# Mutations in a nanobody designed against a PTS EIIB component

The target was the ascorbate-specific PTS system EIIB component from the Terrabacteria group.

Target sequence: MLKVLVACGCGMGSSQLLKKNCSTVLKNLGVEHTVHHTSIDEAKSTAHDYDLIVVGENFVSHLKVKEGTIVVGLKNLMNKKELETKLKESGIV

Starting nanobody, numbered sequentially along the chain: QVQLVESGGGLVQVGGSLRLSCVVSGSSITLFLIGWYRQAPGKRREMVADIAYAGRTNYAGSVKGRFTISRDNAKKTSYLQMNNVKPEDTGVYYCRLLSGRDYWGQGTQVTVSS

Predicted structure:
Amino acid sequence: MLKVLVACGCGMGSSQLLKKNCSTVLKNLGVEHTVHHTSIDEAKSTAHDYDLIVVGENFVSHLKVKEGTIVVGLKNLMNKKELETKLKESGIV
Amino acid sequence: QVQLVESGGGLVQVGGSLRLSCVVSGSSITLFLIGWYRQAPGKRREMVADIAYAGRTNYAGSVKGRFTISRDNAKKTSYLQMNNVKPEDTGVYYCRLLSGRDYWGQGTQVTVSS
């Protein structure tokens, strides 16, 4: 069970779409998961509880995570292929 | 503190089989990419096989069809099943974990005798 947090500095619609895209990609790759979404500010304080964090590339350096947590920064939050590629590079898939 | 401990190495006859284990211990860490590498005397360390969190595997051409990597996430363990071993498989086998950063074990010796 992979615990995933997604966060963006976007409006509610874009944040919901990032969550849905992340879940779709993980499901298609056969990864059992949970996905929660939150604001960037809340992510800074809750990141320690997750295995994978997906954010906009510009927010990666703002997060402090536990040892072994993977942070994926996306240049394009809507790009499922970018997400899949970075999941492969991190050793998830 | 994350630690990787390999076991199962030893002496094996050409054509025989051996199973290596790598146990990951330490803090609550999710095991993402686990790999096996080997180093023969006088040679560079080379990739043998790896397995992603989701189960995708990759093999070096020299071992494909003879070796099988697997993992048991509940036991935090990876296995390398070595079948039909050859003299060139002799070396120290190291477990690698990529989970945010690299972690390496101390290695286990495999010696293939004729």

All structures and binding outcomes were computed predictions, not experimental measurements.

Variant 1. Phe32→Trp/Leu98→Tyr was predicted to bind far more weakly than the starting design. In the binder's CDR1, Trp32 kept the packing of Phe32 against target Leu2, Asp51, Ile70 and Ile92 and added a hydrogen bond to the target Gly68 backbone. In CDR3, Tyr98 rested on target Ser90, which leucine had only grazed. Despite further new contacts, binder Tyr53 lost its backbone hydrogen bond with target Ile92, so the added bulk may have disturbed the neighbouring fit.

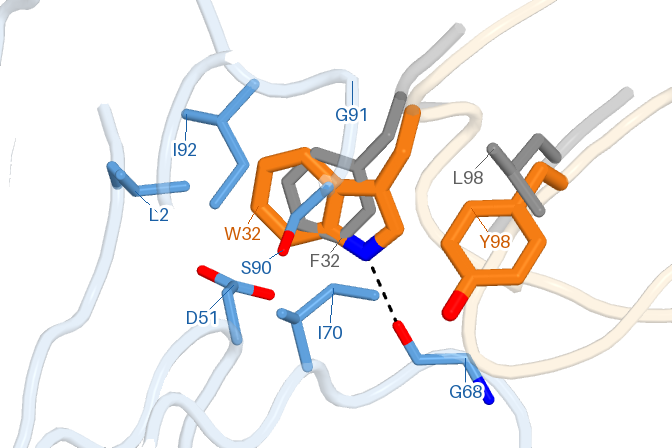
Phe32→Trp/Leu98→Tyr near target Leu2, Gly68, Ile70, Ser90 and Ile92, with old side chains gray, new ones orange and target residues blue. Only one of the repeated predictions is pictured each time, with dashes for its possible hydrogen bonds; a bond that most other predictions lack is treated as absent in the text.

Variant 2. Asp102→Glu/Tyr103→Phe ranked about level with the starting design, which remained the running best. Neither acid at binder position 102 made lasting contact. Phe103 still lay against target Glu67 but lacked the hydroxyl with which tyrosine had hydrogen-bonded to it, suggesting that this bond contributed little.

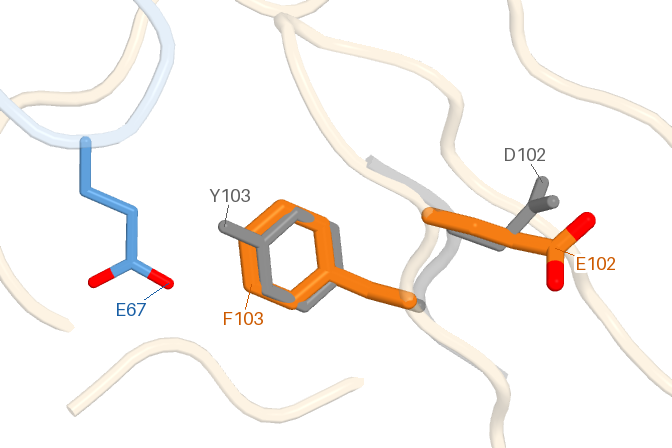
Asp102→Glu/Tyr103→Phe shown with target Glu67.

Variant 3. Phe32→Thr/Ser99→Asp scored far below the running best. Binder Phe32 had covered a largely hydrophobic patch formed by target Leu2, Ile70 and Ile92, while Ser99 had only brushed target Gly68. The variant could not be placed reliably on the target. Threonine was plausibly too small to replace the ring, although the new charge may also have mattered.

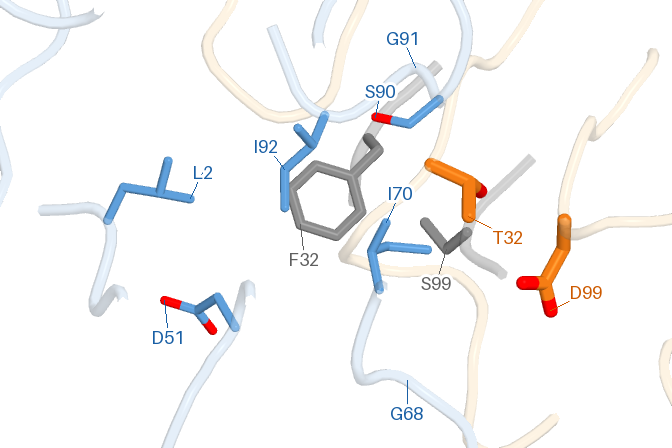
Phe32→Thr/Ser99→Asp with target Leu2, Asp51, Gly68, Ile70 and Ile92.

Variant 4. Tyr53→Gly/Tyr103→Leu gave a large predicted loss against the running best, and no dependable binding geometry emerged. In CDR2, Tyr53 had packed against target Leu2 and Ile92, hydrogen-bonded to the target Met1 backbone and paired its own backbone with target Gly91 and Ile92. Glycine removed the side chain and may have loosened that pairing, but its effect could not be separated from losing the Tyr103 ring beside target Glu67.

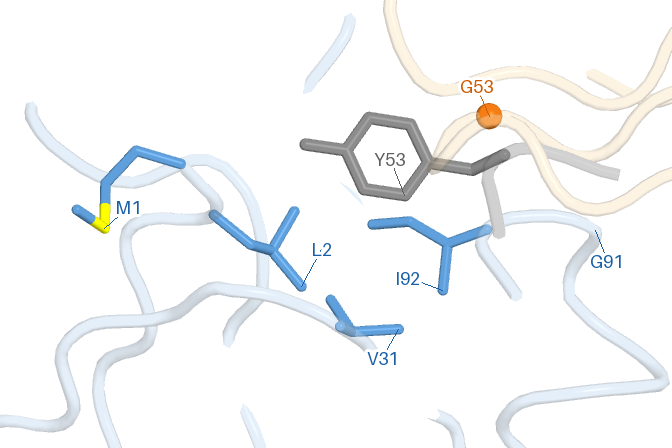
Tyr53→Gly beside target Met1, Leu2, Val31, Gly91 and Ile92.

Variant 5. Thr30→Asn/Phe32→Lys ranked far worse than the running best. Binder Thr30 had hydrogen-bonded to target Asp51, next to the patch under Phe32. The modelled complex was too uncertain to assign new contacts. A likely difficulty was the replacement of an aromatic ring by a flexible, charged side chain, which would be costly to bury among leucine and isoleucine residues.

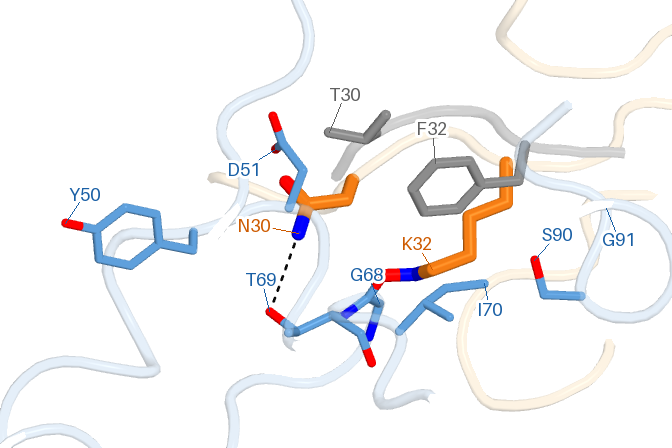
Thr30→Asn/Phe32→Lys with target Tyr50, Asp51, Gly68 and Ile70.

Variant 6. Tyr53→Arg/Gly100→Asp was predicted to weaken binding relative to the running best. Binder Arg53 formed a salt bridge with target Asp51 and a hydrogen bond to the target Gly68 backbone, but gave up tyrosine's contacts with target Met1 and Leu2 and its backbone bond with target Ile92. Binder Asp100 lost glycine's marginal contact with target Ile70. The nanobody shifted and its CDR1 contacts rearranged, so the new polar bonds apparently did not compensate for the original fit.

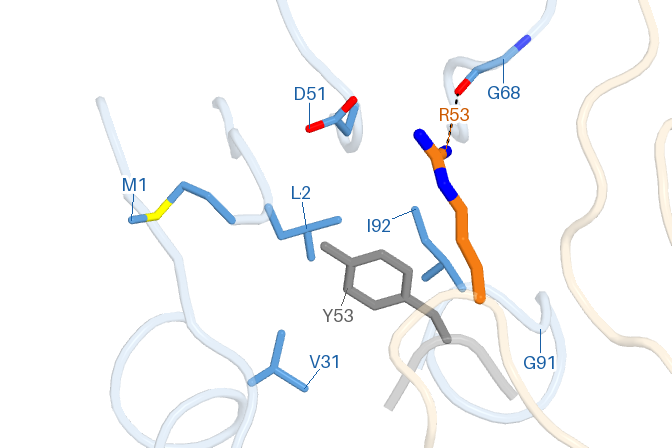
Tyr53→Arg among target Met1, Leu2, Asp51, Gly68 and Ile92.

Variant 7. Leu31→Ile/Tyr103→Phe was predicted to bind more tightly than the running best, and both mutations were carried forward. Binder Leu31 had made no stable contact, whereas the β-branched Ile31 packed against target Leu2, Asp51 and Ile70. Binder Phe103 stayed on target Glu67 without the hydrogen bond, and binder Leu98 settled against target Ser90. In exchange, Phe32 withdrew from target Leu2 and Ile70, and Thr30 lost its bond to target Asp51. Because Tyr103→Phe had been part of the neutral variant 2, Ile31 was the likelier source of the gain, although it was never tested alone.

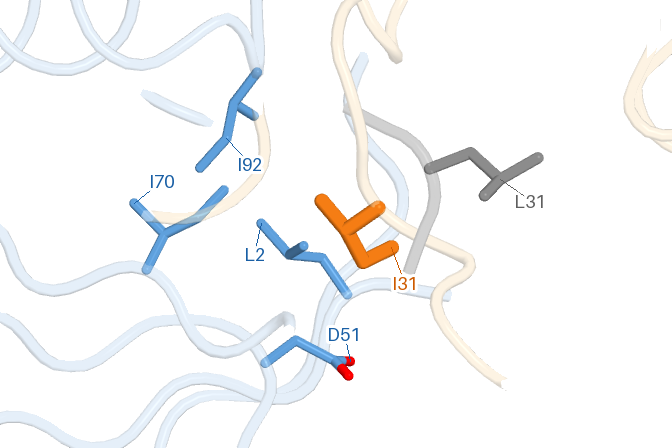
Leu31→Ile with target Leu2, Asp51, Ile70 and Ile92.

Variant 8. Ile29→Leu/Thr30→Pro scored above variant 7 and replaced it as the running best. Binder Leu29 packed against target Asp51 and Gly68, where isoleucine had met Glu67 and Gly68. Binder Pro30 also reached target Asp51, from a position that had become disengaged. Elsewhere in CDR1, Ser28 gained a hydrogen bond to target Lys66, Phe32 returned to target Leu2 and Ile70, and Ile31 left target Leu2 and Asp51. Proline's restricted backbone may have favored a better-fitting loop, but the gain could be assigned only to the pair.

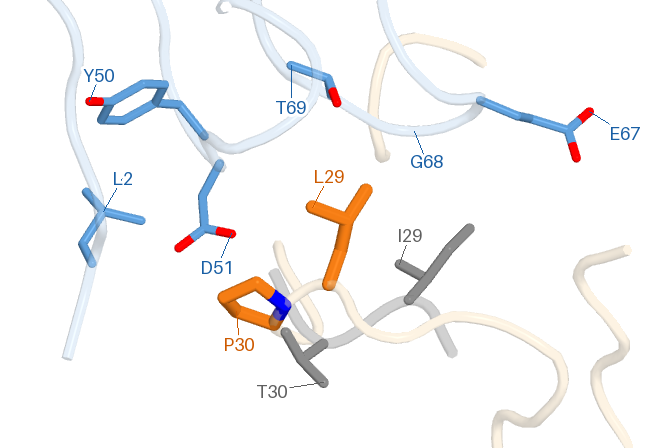
Ile29→Leu/Thr30→Pro near target Asp51, Glu67 and Gly68.

Variant 9. Ser99→Glu/Phe103→Glu ranked worse than the new running best. In that design, binder Ser99 lay against target Gly68 and hydrogen-bonded to its backbone, while Phe103 rested on target Glu67. After mutation, Glu99 only skimmed target Ser90 and Glu103 found no steady partner. Binder Arg101 lost its salt bridge with target Glu67, and binder Leu33 its backbone bond with target Gly91. Added negative charge may have been poorly tolerated near the target's glutamate.

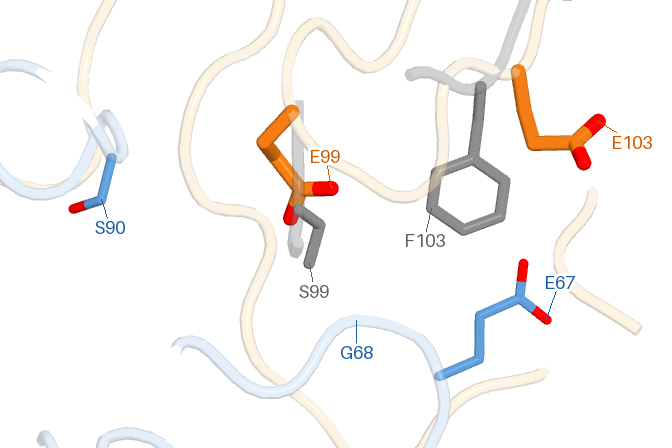
Ser99→Glu/Phe103→Glu with target Glu67, Gly68 and Ser90.

Variant 10. Leu29→Lys/Gly100→Glu was predicted to weaken binding greatly compared with the running best. Binder Lys29 traded packing against target Asp51 for hydrogen bonds to target Thr69 and the backbones of target His48 and Tyr50. Binder Glu100 lost the light contacts of glycine. Meanwhile, binder Ser28 and Ser99 lost their bonds to target Lys66 and Gly68, respectively. Lysine's new bonds, formed in competition with water, probably could not offset disruption in both loops.

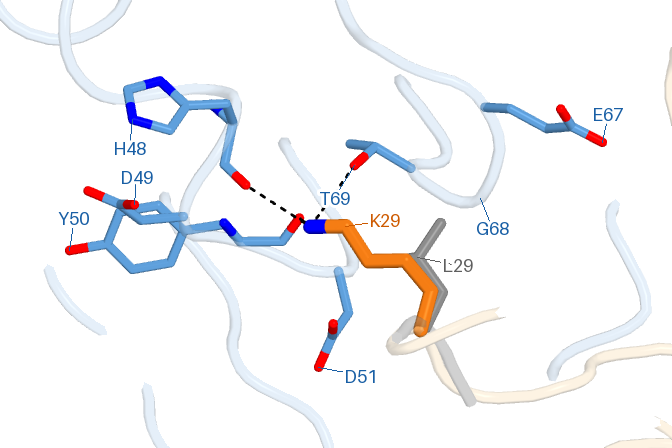
Leu29→Lys beside target His48, Tyr50, Asp51, Gly68 and Thr69.

Variant 11. Tyr53→Glu/Ser99→Ile scored far below the running best and yielded no trustworthy placement. Binder Tyr53 had been nestled against target Leu2, Val31 and Ile92, a nonpolar setting unlikely to suit a carboxylate. Isoleucine also lacked the hydroxyl through which Ser99 had engaged the target Gly68 backbone. Either mutation could have contributed.

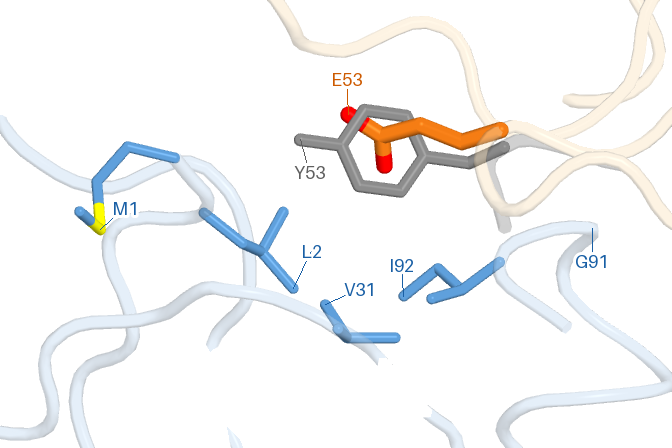
Tyr53→Glu, overlaid on the earlier design's pose, with target Met1, Leu2, Val31, Gly91 and Ile92.

Variant 12. Ser28→Thr/Phe32→Tyr produced a large predicted loss relative to the running best. Binder Ser28 had bonded to target Lys66, and Phe32 had sat on target Leu2, Ile70 and Ile92. Although both mutations were conservative, the variant's position on the target was unresolved. A buried tyrosine hydroxyl or crowding by threonine's methyl group was possible, but the contacts did not establish a cause.

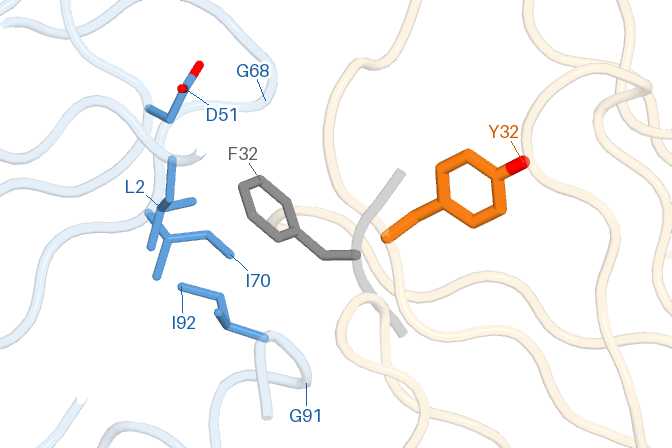
Phe32→Tyr among target Leu2, Asp51, Ile70 and Ile92.

Variant 13. Ser99→Asp/Phe103→Leu was predicted to bind more weakly than the running best. Binder Asp99 kept only a glancing contact with target Gly68, without serine's hydrogen bond, and Leu103 did not reproduce the ring's packing against target Glu67. As in variant 9, binder Arg101 lay against target Glu67 and Gly68 but lost its salt bridge, and binder Leu33 lost its backbone bond. The recurrence suggested that an acid at position 99, loss of the ring at 103, or both unsettled CDR3.

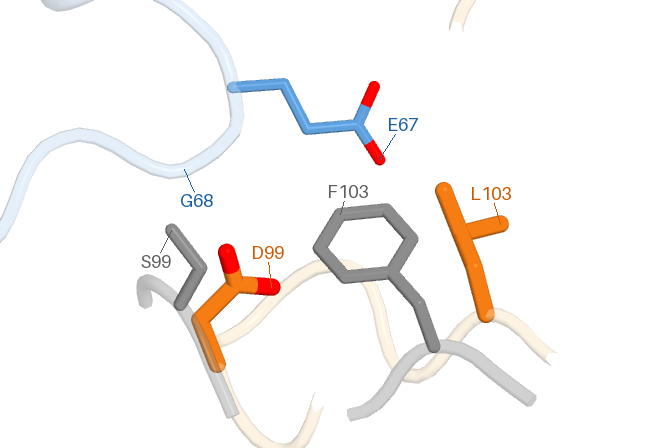
Ser99→Asp/Phe103→Leu near target Glu67 and Gly68.

Variant 14. Phe32→Asp/Leu98→Lys ranked far worse than the running best, with no credible model of the complex. Binder Leu98 had been only marginally in contact with target Glu89 and Ser90, whereas Phe32 had occupied the hydrophobic patch. A short, charged aspartate there seemed the greater liability, although lysine's contribution was not isolated.

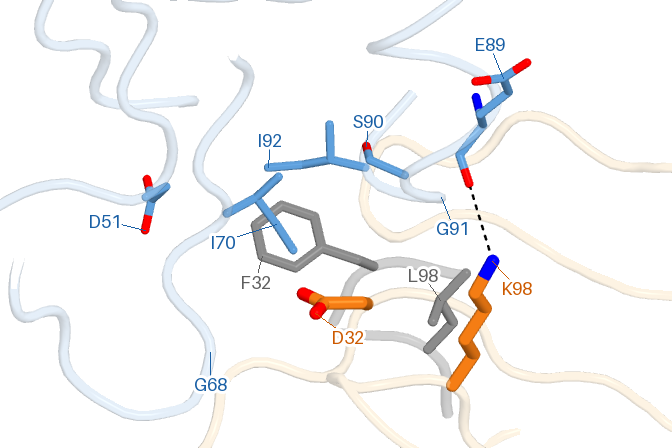
Phe32→Asp/Leu98→Lys with target Asp51, Ile70, Glu89, Ser90 and Ile92.

Variant 15. Leu29→Tyr/Phe103→Ala scored below the running best. Binder Tyr29 stayed on target Gly68 and gained packing and a hydrogen bond with target Glu67, but left target Asp51. Binder Ala103 no longer reached target Glu67. Hydrogen bonds from binder Ser28, Leu33 and Tyr53 to target Lys66, Gly91 and Met1, respectively, also disappeared, suggesting that the local gain came with a poorer fit across the interface.

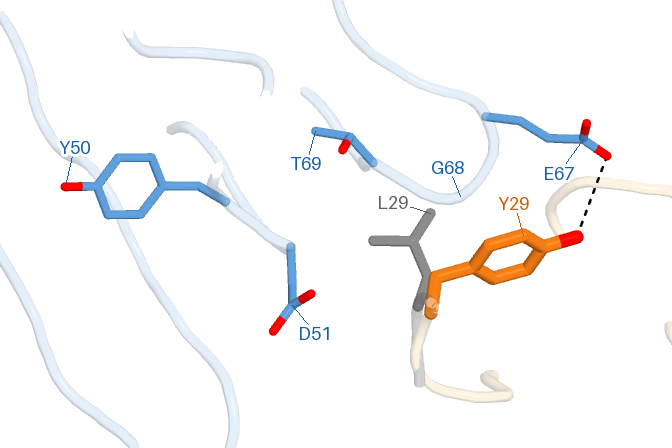
Leu29→Tyr beside target Asp51, Glu67 and Gly68.

Variant 16. Leu33→Ile/Ala52→Ser was predicted to bind much more weakly than the running best. Binder Leu33 had packed against target Gly91 and shared a backbone hydrogen bond with it, while Ala52 had touched target Val93. No reliable arrangement was obtained for the variant. Branching close to the backbone at position 33, or a hydroxyl facing the nonpolar valine, might have spoiled this close approach.

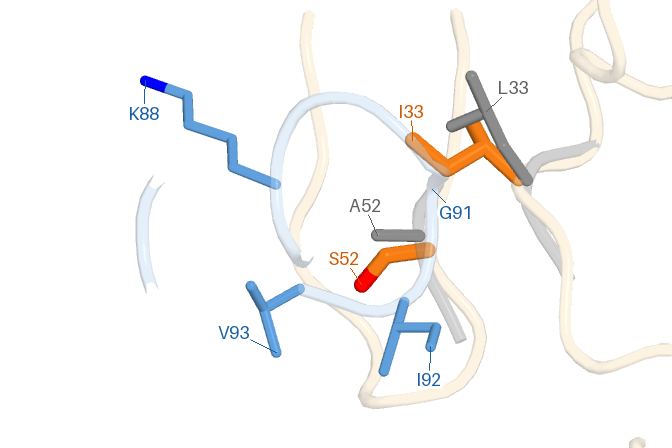
Leu33→Ile/Ala52→Ser, overlaid on the earlier design's pose, with target Lys88, Gly91, Ile92 and Val93.

Variant 17. Pro30→Asn/Phe32→Ser resulted in a large predicted loss against the running best. Binder Asn30 did not maintain proline's contact with target Asp51, and Ser32 left the hydrophobic patch, merely grazing target Gly91. Neighbouring binder residues Ser28, Leu29 and Leu33 also lost interactions. Replacing both rings with small polar side chains appeared to loosen much of CDR1.

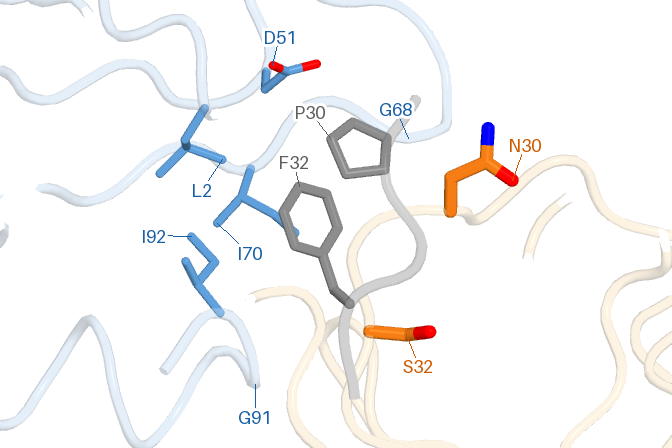
Pro30→Asn/Phe32→Ser with target Leu2, Asp51, Ile70, Gly91 and Ile92.

The best design overall was variant 8, which carried Ile29→Leu/Thr30→Pro/Leu31→Ile/Tyr103→Phe. It ranked far better than the starting nanobody, and its interface was predicted with moderate confidence.

Final sequence: QVQLVESGGGLVQVGGSLRLSCVVSGSSLPIFLIGWYRQAPGKRREMVADIAYAGRTNYAGSVKGRFTISRDNAKKTSYLQMNNVKPEDTGVYYCRLLSGRDFWGQGTQVTVSS

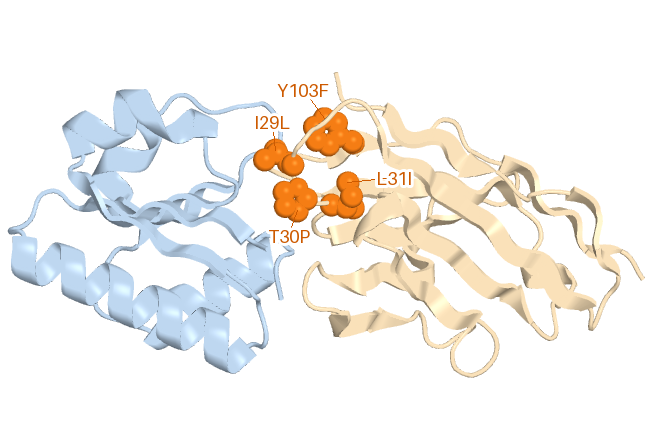
The final complex, with the target pale blue, the binder pale orange and side chains differing from the start as orange spheres.

Taken together, the predictions favored a binder that covered the target's hydrophobic surface with aromatic rings: Phe32 on target Leu2, Ile70 and Ile92, and Tyr53 on target Leu2, Val31 and Ile92. Every variant that replaced either ranked worse, even with tryptophan or tyrosine at position 32, although each carried a second mutation. Alongside these rings, binder Leu33, Tyr53 and Ala54 paired backbone to backbone with target Gly91 and Ile92. The small binder residues Ala52 and Ala54 lay against target Val93, whose backbone accepted a hydrogen bond from binder Arg56.

Around target Asp51 and the target loop from Lys66 to Gly68, the favored binder had nonpolar Leu29 and Pro30, with small hydrogen-bonding serines at 28 and 99. Binder Ile31 was retained, although it was not among the final interface contacts. Target Glu67 was best met by a positive charge, binder Arg101, and an aromatic ring at 103, where a hydroxyl seemed dispensable. The predictions disfavored variants with charged or small side chains at binder positions 32 or 53, acids at 99, 100 or 103, or new polar bonds gained at the expense of existing packing and backbone pairing.